# Mutational analysis of a minibinder against a MalT-like TPR protein

Target sequence: MAERHVRDLPPVPPQAYLRAVRAELAIGTLDEALSRSRRIGLHIYDARLCRLRGEAILMRDSSMIAQAEESFRKGIGIARSQSAKSWELRATTSLARLLAKEGKREEARAMLAEIYNWFTEGFDTADLKDARALLDELSA

Starting binder sequence: RRRRRRDRRDRRDEEQFRKYYHLILELFEADDEKAVKILRKMKKVVKSATSRNDRHRELKKEVIELLEEIIEIILIFNEARRE

The two are predicted to dock like this:
Amino acid sequence: MAERHVRDLPPVPPQAYLRAVRAELAIGTLDEALSRSRRIGLHIYDARLCRLRGEAILMRDSSMIAQAEESFRKGIGIARSQSAKSWELRATTSLARLLAKEGKREEARAMLAEIYNWFTEGFDTADLKDARALLDELSA
Amino acid sequence: RRRRRRDRRDRRDEEQFRKYYHLILELFEADDEKAVKILRKMKKVVKSATSRNDRHRELKKEVIELLEEIIEIILIFNEARRE
Repeated sequence: MAERHVRDLPPVPPQAYLRAVRAELAIGTLDEALSRSRRIGLHIYDARLCRLRGEAILMRDSSMIAQAEESFRKGIGIARSQSAKSWELRATTSLARLLAKEGKREEARAMLAEIYNWFTEGFDTADLKDARALLDELSA
Repeated sequence: RRRRRRDRRDRRDEEQFRKYYHLILELFEADDEKAVKILRKMKKVVKSATSRNDRHRELKKEVIELLEEIIEIILIFNEARRE
């Protein structure tokens, strides 16, 4: 009977809770950073920040697909405007992975292939290996 | 004499800008763990820059805060990845 009182404590799924708390902290800090970037006119990090914001949205709640997609597409647009091809690749890989989970495999493949085929070197880097692996998966 | 002092200050400012620019280039290629180290170096470079007026001092403060926010974000993702 004494152990029943201790067992009445609510169960907490610690991995899901920790992930959600980290995601919430990340989104708050991301919004502060993007706001500061706008105020001071220093946009060099914005593409990376927008991609990370999309990842944090999905980390908080994996069903928030439209919001994450919007953030990834914003990051892609910024990276394109800056000719930051490596950051465009990272953001496009994130979006392609999300689209594939939605069953939009051909859209994901086409978009990722376009930026992947821009590269002529650096294929031993993690970014290009990740993109290659996803392209192979989408083409199977 | 005064011109010589300004030439040294301009040369020092130009050297600091080159350091920061090269760190940006390194950041473009860096994974998240390496990125934290580079961002910390960038923060040190900004902190060491000479403030010529209140506007430069305010901008310097804002850039440092931005770099600290980016570091915090990356550290959160690095910790989540270890889970």

The target was a MalT-like TPR region domain-containing protein from a Deltaproteobacteria bacterium, and the site was largely helical. Helix 3 of the 83-residue binder lay along a mostly nonpolar strip that included target Ala26, Thr29, Leu30, Tyr45, Leu52 and Met59, bordered by target Arg22, Arg36 and Arg39. Binder helix 1 and the following loop met target Ile44, Tyr45, Arg48, Trp87 and Arg90.

None of these binders was made or assayed; all structures and binding effects are predictions. Each variant was built from, and compared with, the best design so far, called the template. Residues belong to the binder unless identified as the target's.

## Variant 1

Ile73→Tyr/Glu83→Asp was predicted to destabilize the complex severely. In the template, Ile73 rested against target Thr29 and Leu30, and the terminal Glu83 formed a salt bridge with target Arg22. The variant could not be placed reliably. Tyrosine may have been too bulky for this part of helix 3, or aspartate too short to reach the arginine.

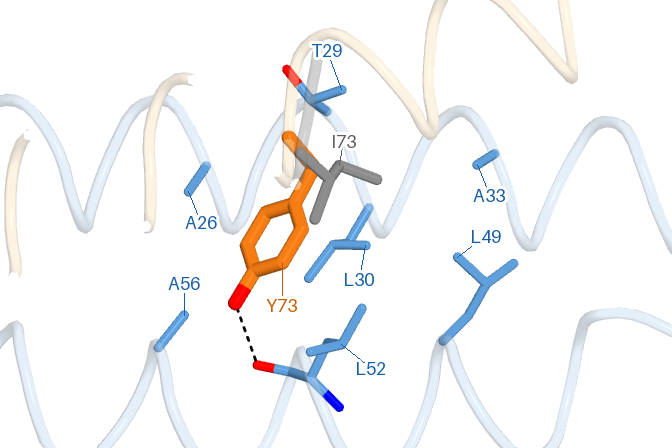
Ile73→Tyr near target Thr29 and Leu30, with the old side chain in gray, the new one in orange and target residues in blue. Throughout, dashed lines are the polar contacts of just the one model drawn; the text counts only contacts that most of the models share.

## Variant 2

With Tyr20→Phe/Leu27→Glu/Leu59→Gln/Leu66→Ile, the modelled interface deteriorated sharply. Tyr20 and Leu27 in helix 1 had engaged target Tyr45, by a hydrogen bond and by packing respectively, while Leu66 had covered target Ala33 and Leu42. No dependable binding mode emerged. Removing a hydroxyl and introducing a charge beside the target tyrosine were plausible causes.

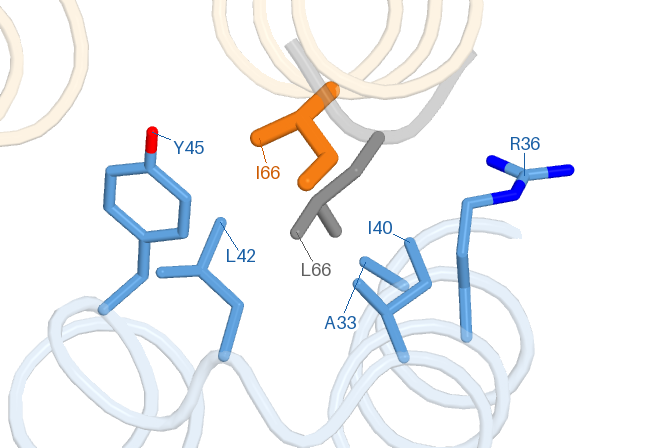
Leu66→Ile among target Ala33, Leu42 and Tyr45.

## Variant 3

Leu27→Arg/Asp32→Phe/Ile70→Val/Glu83→Gln was predicted to weaken binding greatly. The mutations removed the acids that had paired with target Arg48 and Arg22, and altered Leu27 and Ile70, which had leaned on target Tyr45. Both charge pairing and nonpolar packing may have suffered, although the variant's position on the target was uncertain.

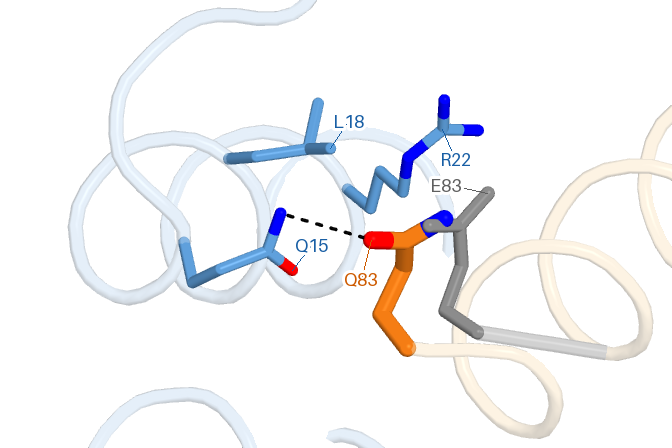
Glu83→Gln beside target Gln15, Leu18 and Arg22.

## Variant 4

Asp31→Leu/Val63→Met/Glu69→Ser/Glu83→Ala was predicted to diminish binding drastically. Val63 had contacted target Leu42, and Glu69 and Glu83 had formed salt bridges with target Arg36 and Arg22. Serine and alanine cannot supply those charges, but the new complex was too poorly defined to reveal which change mattered.

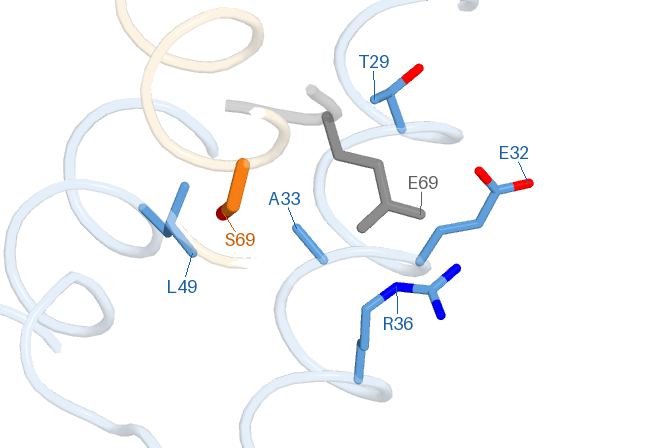
Glu69→Ser near target Thr29, Glu32 and Arg36, with the variant superimposed on the template's pose.

## Variant 5

The modelled interface of Leu27→Gln/Phe28→Lys/Ile70→Val/Ile73→Val deteriorated. Both valines kept their predecessors' partners, and Val70 also reached target Leu49. In helix 1, however, position 27 lost its packing against target Tyr45, and Lys28 only grazed target Ser86, whereas phenylalanine had lain against target Ile44, Ala84 and Trp87. These losses suggested that helix 1 contributed to the decline.

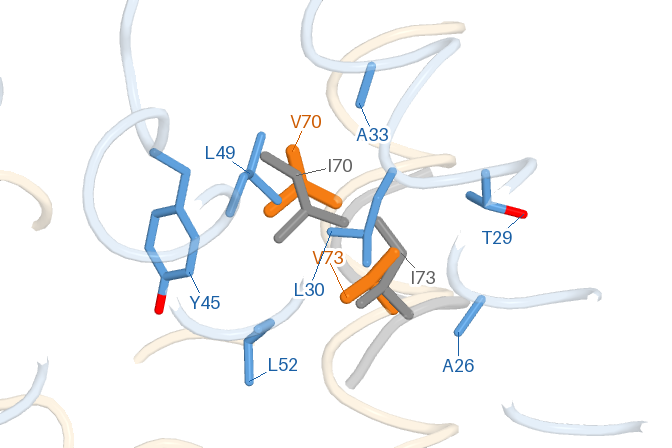
Ile73→Val and Ile70→Val facing target Thr29, Leu30, Tyr45 and Leu49.

## Variant 6

Glu69→His/Phe77→Tyr was predicted to destabilize the complex substantially. In helix 3, His69 gave up the salt bridge with target Arg36 and the contact with target Ala33. Tyr77 stayed against target Leu52, Glu55 and Met59 but lost target Ala56. Its added hydroxyl may have fitted poorly in this mostly nonpolar patch, though the mutations were not examined separately.

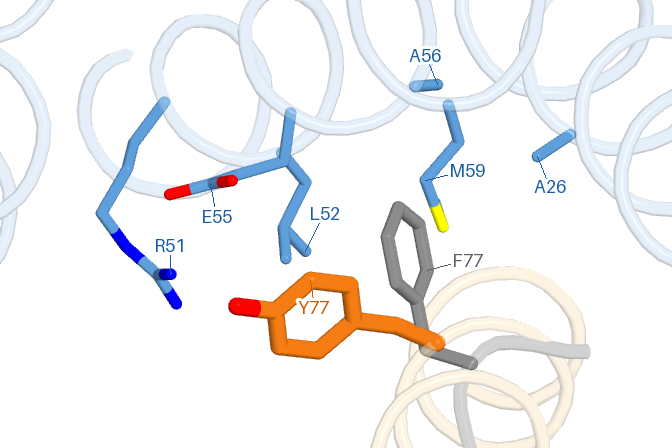
Phe77→Tyr amid target Leu52, Glu55, Ala56 and Met59.

## Variant 7

Phe28→Gln/Phe77→Met was predicted to strengthen binding, and this variant became the template. Position 28 exchanged aromatic packing for a backbone hydrogen bond with target Arg90. Met77 lay against target Ala26, Glu55, Ala56 and Met59, while Arg81 gained a salt bridge with target Glu55 and Ala80 shifted from target Met59 to target Arg22. Flexible methionine may have let the end of helix 3 settle more comfortably, but either mutation could have supplied the benefit.

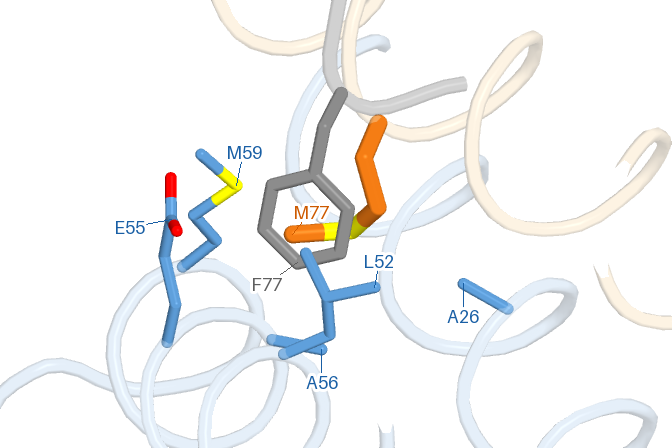
Phe77→Met with target Ala26, Glu55, Ala56 and Met59.

## Variant 8

Asp32→Val/Glu65→Asp was predicted to diminish binding. Asp65 formed a salt bridge with target Arg36, but Val32 made no lasting contact in place of the salt bridge with target Arg48. The backbone hydrogen bond from Ala30 to that arginine also disappeared. Loosening the loop probably outweighed the new pairing on helix 3.

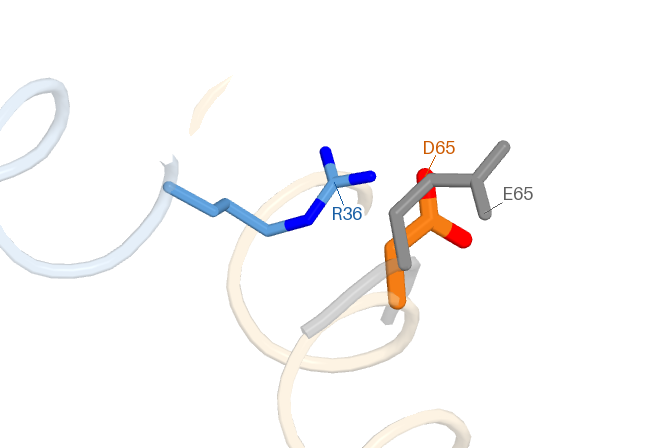
Glu65→Asp next to target Arg36.

## Variant 9

Glu29→Asn/Leu59→Tyr left predicted binding essentially unchanged, and the template was retained. Like the glutamate before it, Asn29 only skimmed target Ser86 and Arg90. Tyr59 made fuller contact with target Ile40 than leucine had, but extra packing at this edge of the site apparently added little.

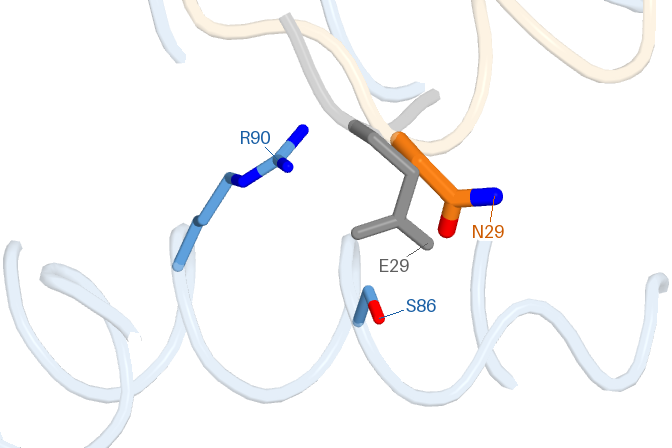
Glu29→Asn alongside target Ser86 and Arg90.

## Variant 10

Leu67→Tyr/Ile70→Met/Ile73→Val/Ala80→Leu was predicted to boost binding, and all four helix 3 mutations entered the template. Tyr67 added a hydrogen bond to its packing against target Tyr45, Met70 stayed on the same ring, and Val73 picked up target Ala26. Where Ala80 had met only target Arg22, Leu80 also covered target Arg19, Ala23 and Met59, with a backbone hydrogen bond to target Arg19.

Elsewhere, Gln28 and Glu29 gained backbone-mediated hydrogen bonds with target Ile44, Trp87 and Arg90, while Tyr20, Met42 and Val63 lost contacts. The larger nonpolar surface at position 80 offered one plausible explanation, although no mutation was isolated.

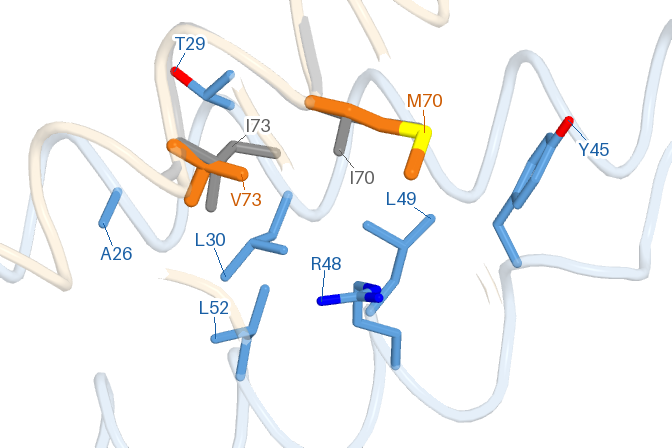
Ile73→Val and Ile70→Met opposite target Ala26, Thr29, Leu30 and Tyr45.

## Variant 11

With Arg3→Asp/Ile24→Thr/Leu27→Gln/Met70→Val, the modelled interface deteriorated. Position 3 had no stable partner before or after, and Thr24 and Val70 both contacted target Tyr45. Gln27, however, lost the leucine's packing on that ring and its backbone hydrogen bond with target Arg48. Neighboring backbone bonds, from Gln28 to target Trp87 and from Glu29 to target Arg90, also vanished, suggesting that the end of helix 1 had loosened.

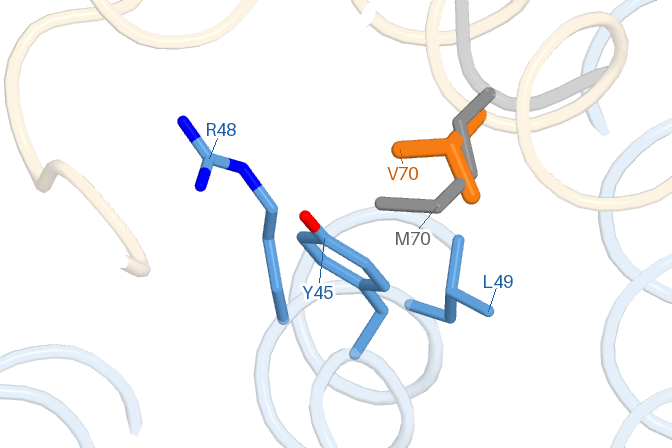
Met70→Val near target Tyr45, Arg48 and Leu49.

## Variant 12

Asp32→Glu/Glu62→Leu/Glu65→Met/Glu69→Gly had little net effect on predicted binding and was not carried forward. Glu32 preserved the salt bridge with target Arg48 and added packing against target Arg48 and Leu52. Helix 3 lost its salt bridges with target Arg36 and Arg39, but also shed the like-charge approach of Glu69 to target Glu32. That relief, added packing on target Ile40 and a salt bridge from Glu79 to target Arg22 may have compensated.

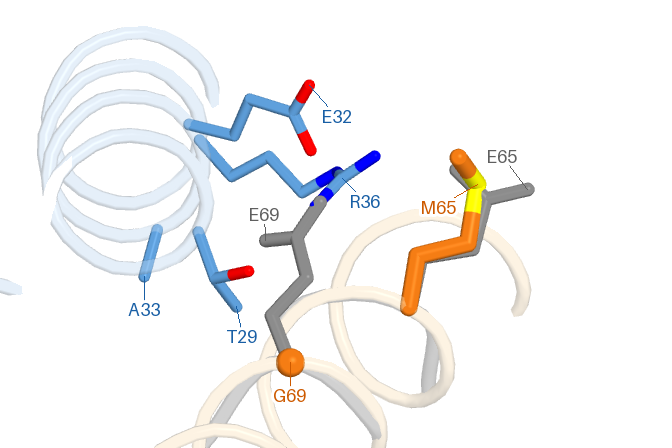
Glu69→Gly and Glu65→Met across from target Thr29, Glu32, Ala33 and Arg36.

## Variant 13

Gln28→Asn/Ala35→Trp/Ile74→Phe/Ile76→Leu was predicted to weaken binding. Trp35 in helix 2 and Phe74 in helix 3 added packing around target Arg48. However, Asn28 lacked the glutamine's hydrogen bonds with target Ile44, Trp87 and Arg90, and Leu76 lost touch with target Arg22. Asparagine, shorter by one methylene group, may have been unable to reach the target backbone.

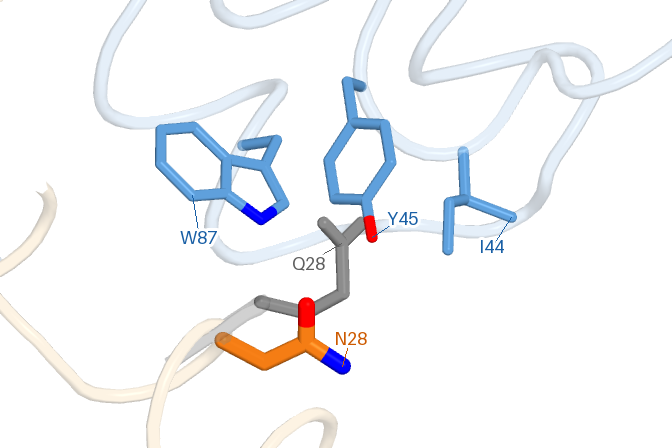
Gln28→Asn beside target Ile44, Tyr45 and Trp87.

## Variant 14

The combination Leu27→Gln/Met42→Gln/Met70→Val/Ile76→Leu was predicted to destabilize the complex. Gln27 and Gln42 formed new hydrogen bonds with target Arg48 and Tyr45, respectively, but Gln28 lost its bond to the backbone of target Ile44, and Leu76 again missed target Arg22. The new bonds may not have repaid the cost of stripping water from amides near the target's aromatic ring.

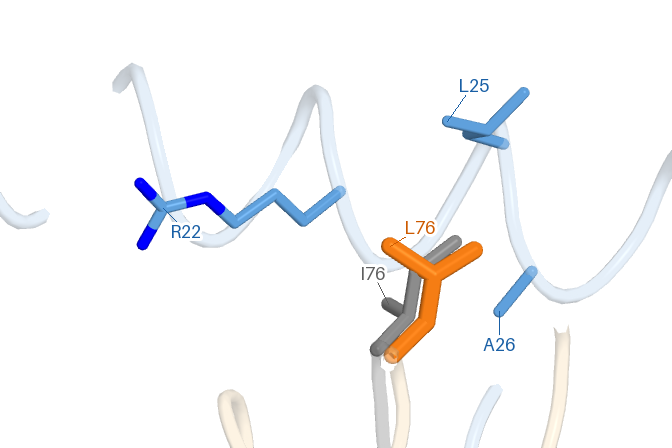
Ile76→Leu with target Arg22, Leu25 and Ala26.

## Variant 15

After Glu62→Trp/Glu69→Asn/Met70→Val/Leu80→Ser, the modelled interface deteriorated greatly. Ser80 kept the backbone hydrogen bond with target Arg19 but packed only against target Met59, and Val70 withdrew from target Tyr45. Positions 62 and 69 also lost their salt bridges. Because variant 12 had tolerated removal of those acids, reduced packing at positions 70 and 80 seemed the likelier cause.

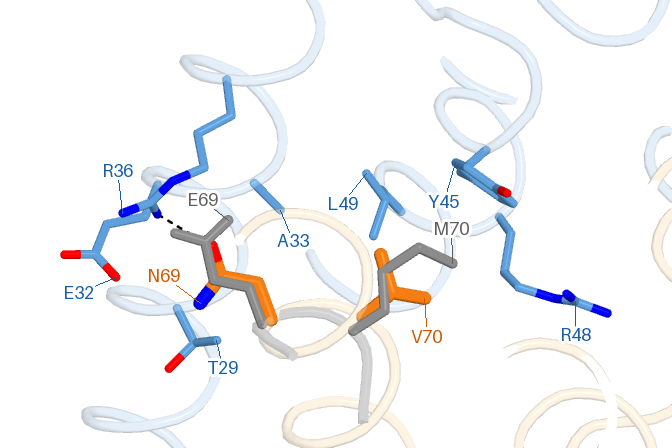
Glu69→Asn and Met70→Val near target Thr29, Arg36, Tyr45 and Leu49.

## Variant 16

Glu62→Tyr/Tyr67→Glu/Met77→Ile/Arg81→Lys was predicted to diminish binding. Met77 had spanned target Leu52, Glu55, Ala56 and Met59, whereas the shorter, branched Ile77 reached only the leucine. Glu67 kept a hydrogen bond with target Tyr45 but not the packing, and Tyr62 could form no salt bridges. Lys81 still paired with target Glu55 but approached the like-charged target Arg51. Sparser packing along helix 3 probably contributed.

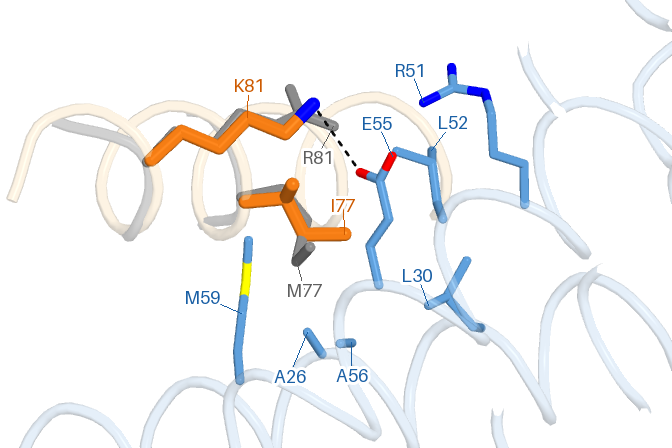
Met77→Ile and Arg81→Lys facing target Arg51, Leu52, Glu55 and Met59.

## Variant 17

Glu29→Val/Met42→Gln was predicted to weaken binding. Position 29 lost its backbone hydrogen bond with target Arg90, and position 42 its marginal contact with target Tyr45. Gln28, Leu66 and Val73 also lost contacts. Valine, a relatively poor helix former, may have disturbed the end of helix 1, but the local changes did not clearly explain the more distant losses.

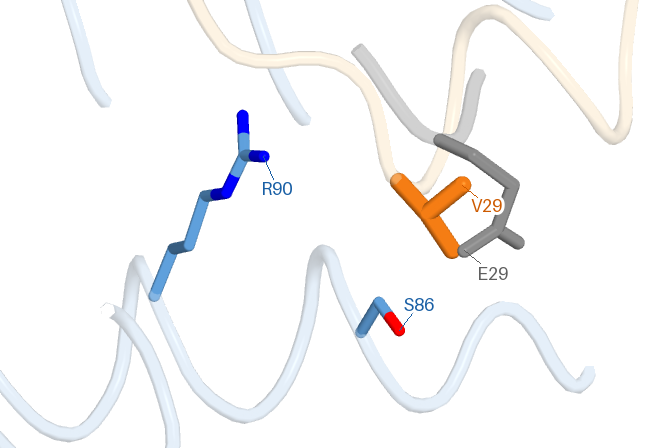
Glu29→Val next to target Ser86 and Arg90.

## Final design

Variant 10 was the best design and was predicted to bind far more strongly than the starting binder. It carried Phe28→Gln/Leu67→Tyr/Ile70→Met/Ile73→Val/Phe77→Met/Ala80→Leu.

Final binder sequence: RRRRRRDRRDRRDEEQFRKYYHLILELQEADDEKAVKILRKMKKVVKSATSRNDRHRELKKEVIELYEEMIEVILIMNELRRE

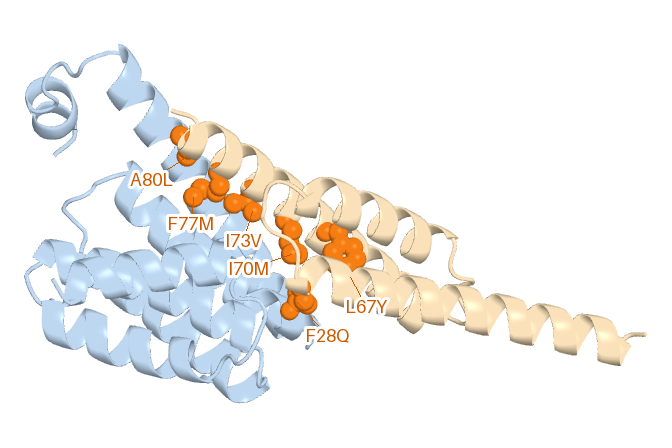
The final complex, with the target in pale blue, the binder in pale orange and side chains that differ from the start as orange spheres.

## What the target wants from a binder

Because mutations always came in groups, the preferences at individual positions are inferences. The predictions favored a largely nonpolar face on helix 3: compact Val73 against target Ala26, Thr29 and Leu30; Ile76 against target Arg22, Leu25 and Ala26; flexible Met77 across target Leu52, Ala56 and Met59; and Leu80 among target Arg19, Ala23 and Met59. Around target Tyr45, they favored the hydrophobic Leu27, Leu66 and Met70, together with Tyr67, which both packed and hydrogen-bonded.

The preferred polar anchors were Gln28, long enough to reach the backbone of target Ile44, and an acid at position 32 for target Arg48. Arg81 and Glu83 complemented target Glu55 and Arg22. The acids facing target Arg36 and Arg39 were replaceable in one combination.

The predictions argued against polar or charged residues at position 27, tyrosine at 73 or 77, isoleucine at 77, a nonpolar residue at 32 and a small one at 80. Valine at 70, leucine at 76, glutamine at 42 and replacements of Glu83 appeared only in variants predicted to weaken binding.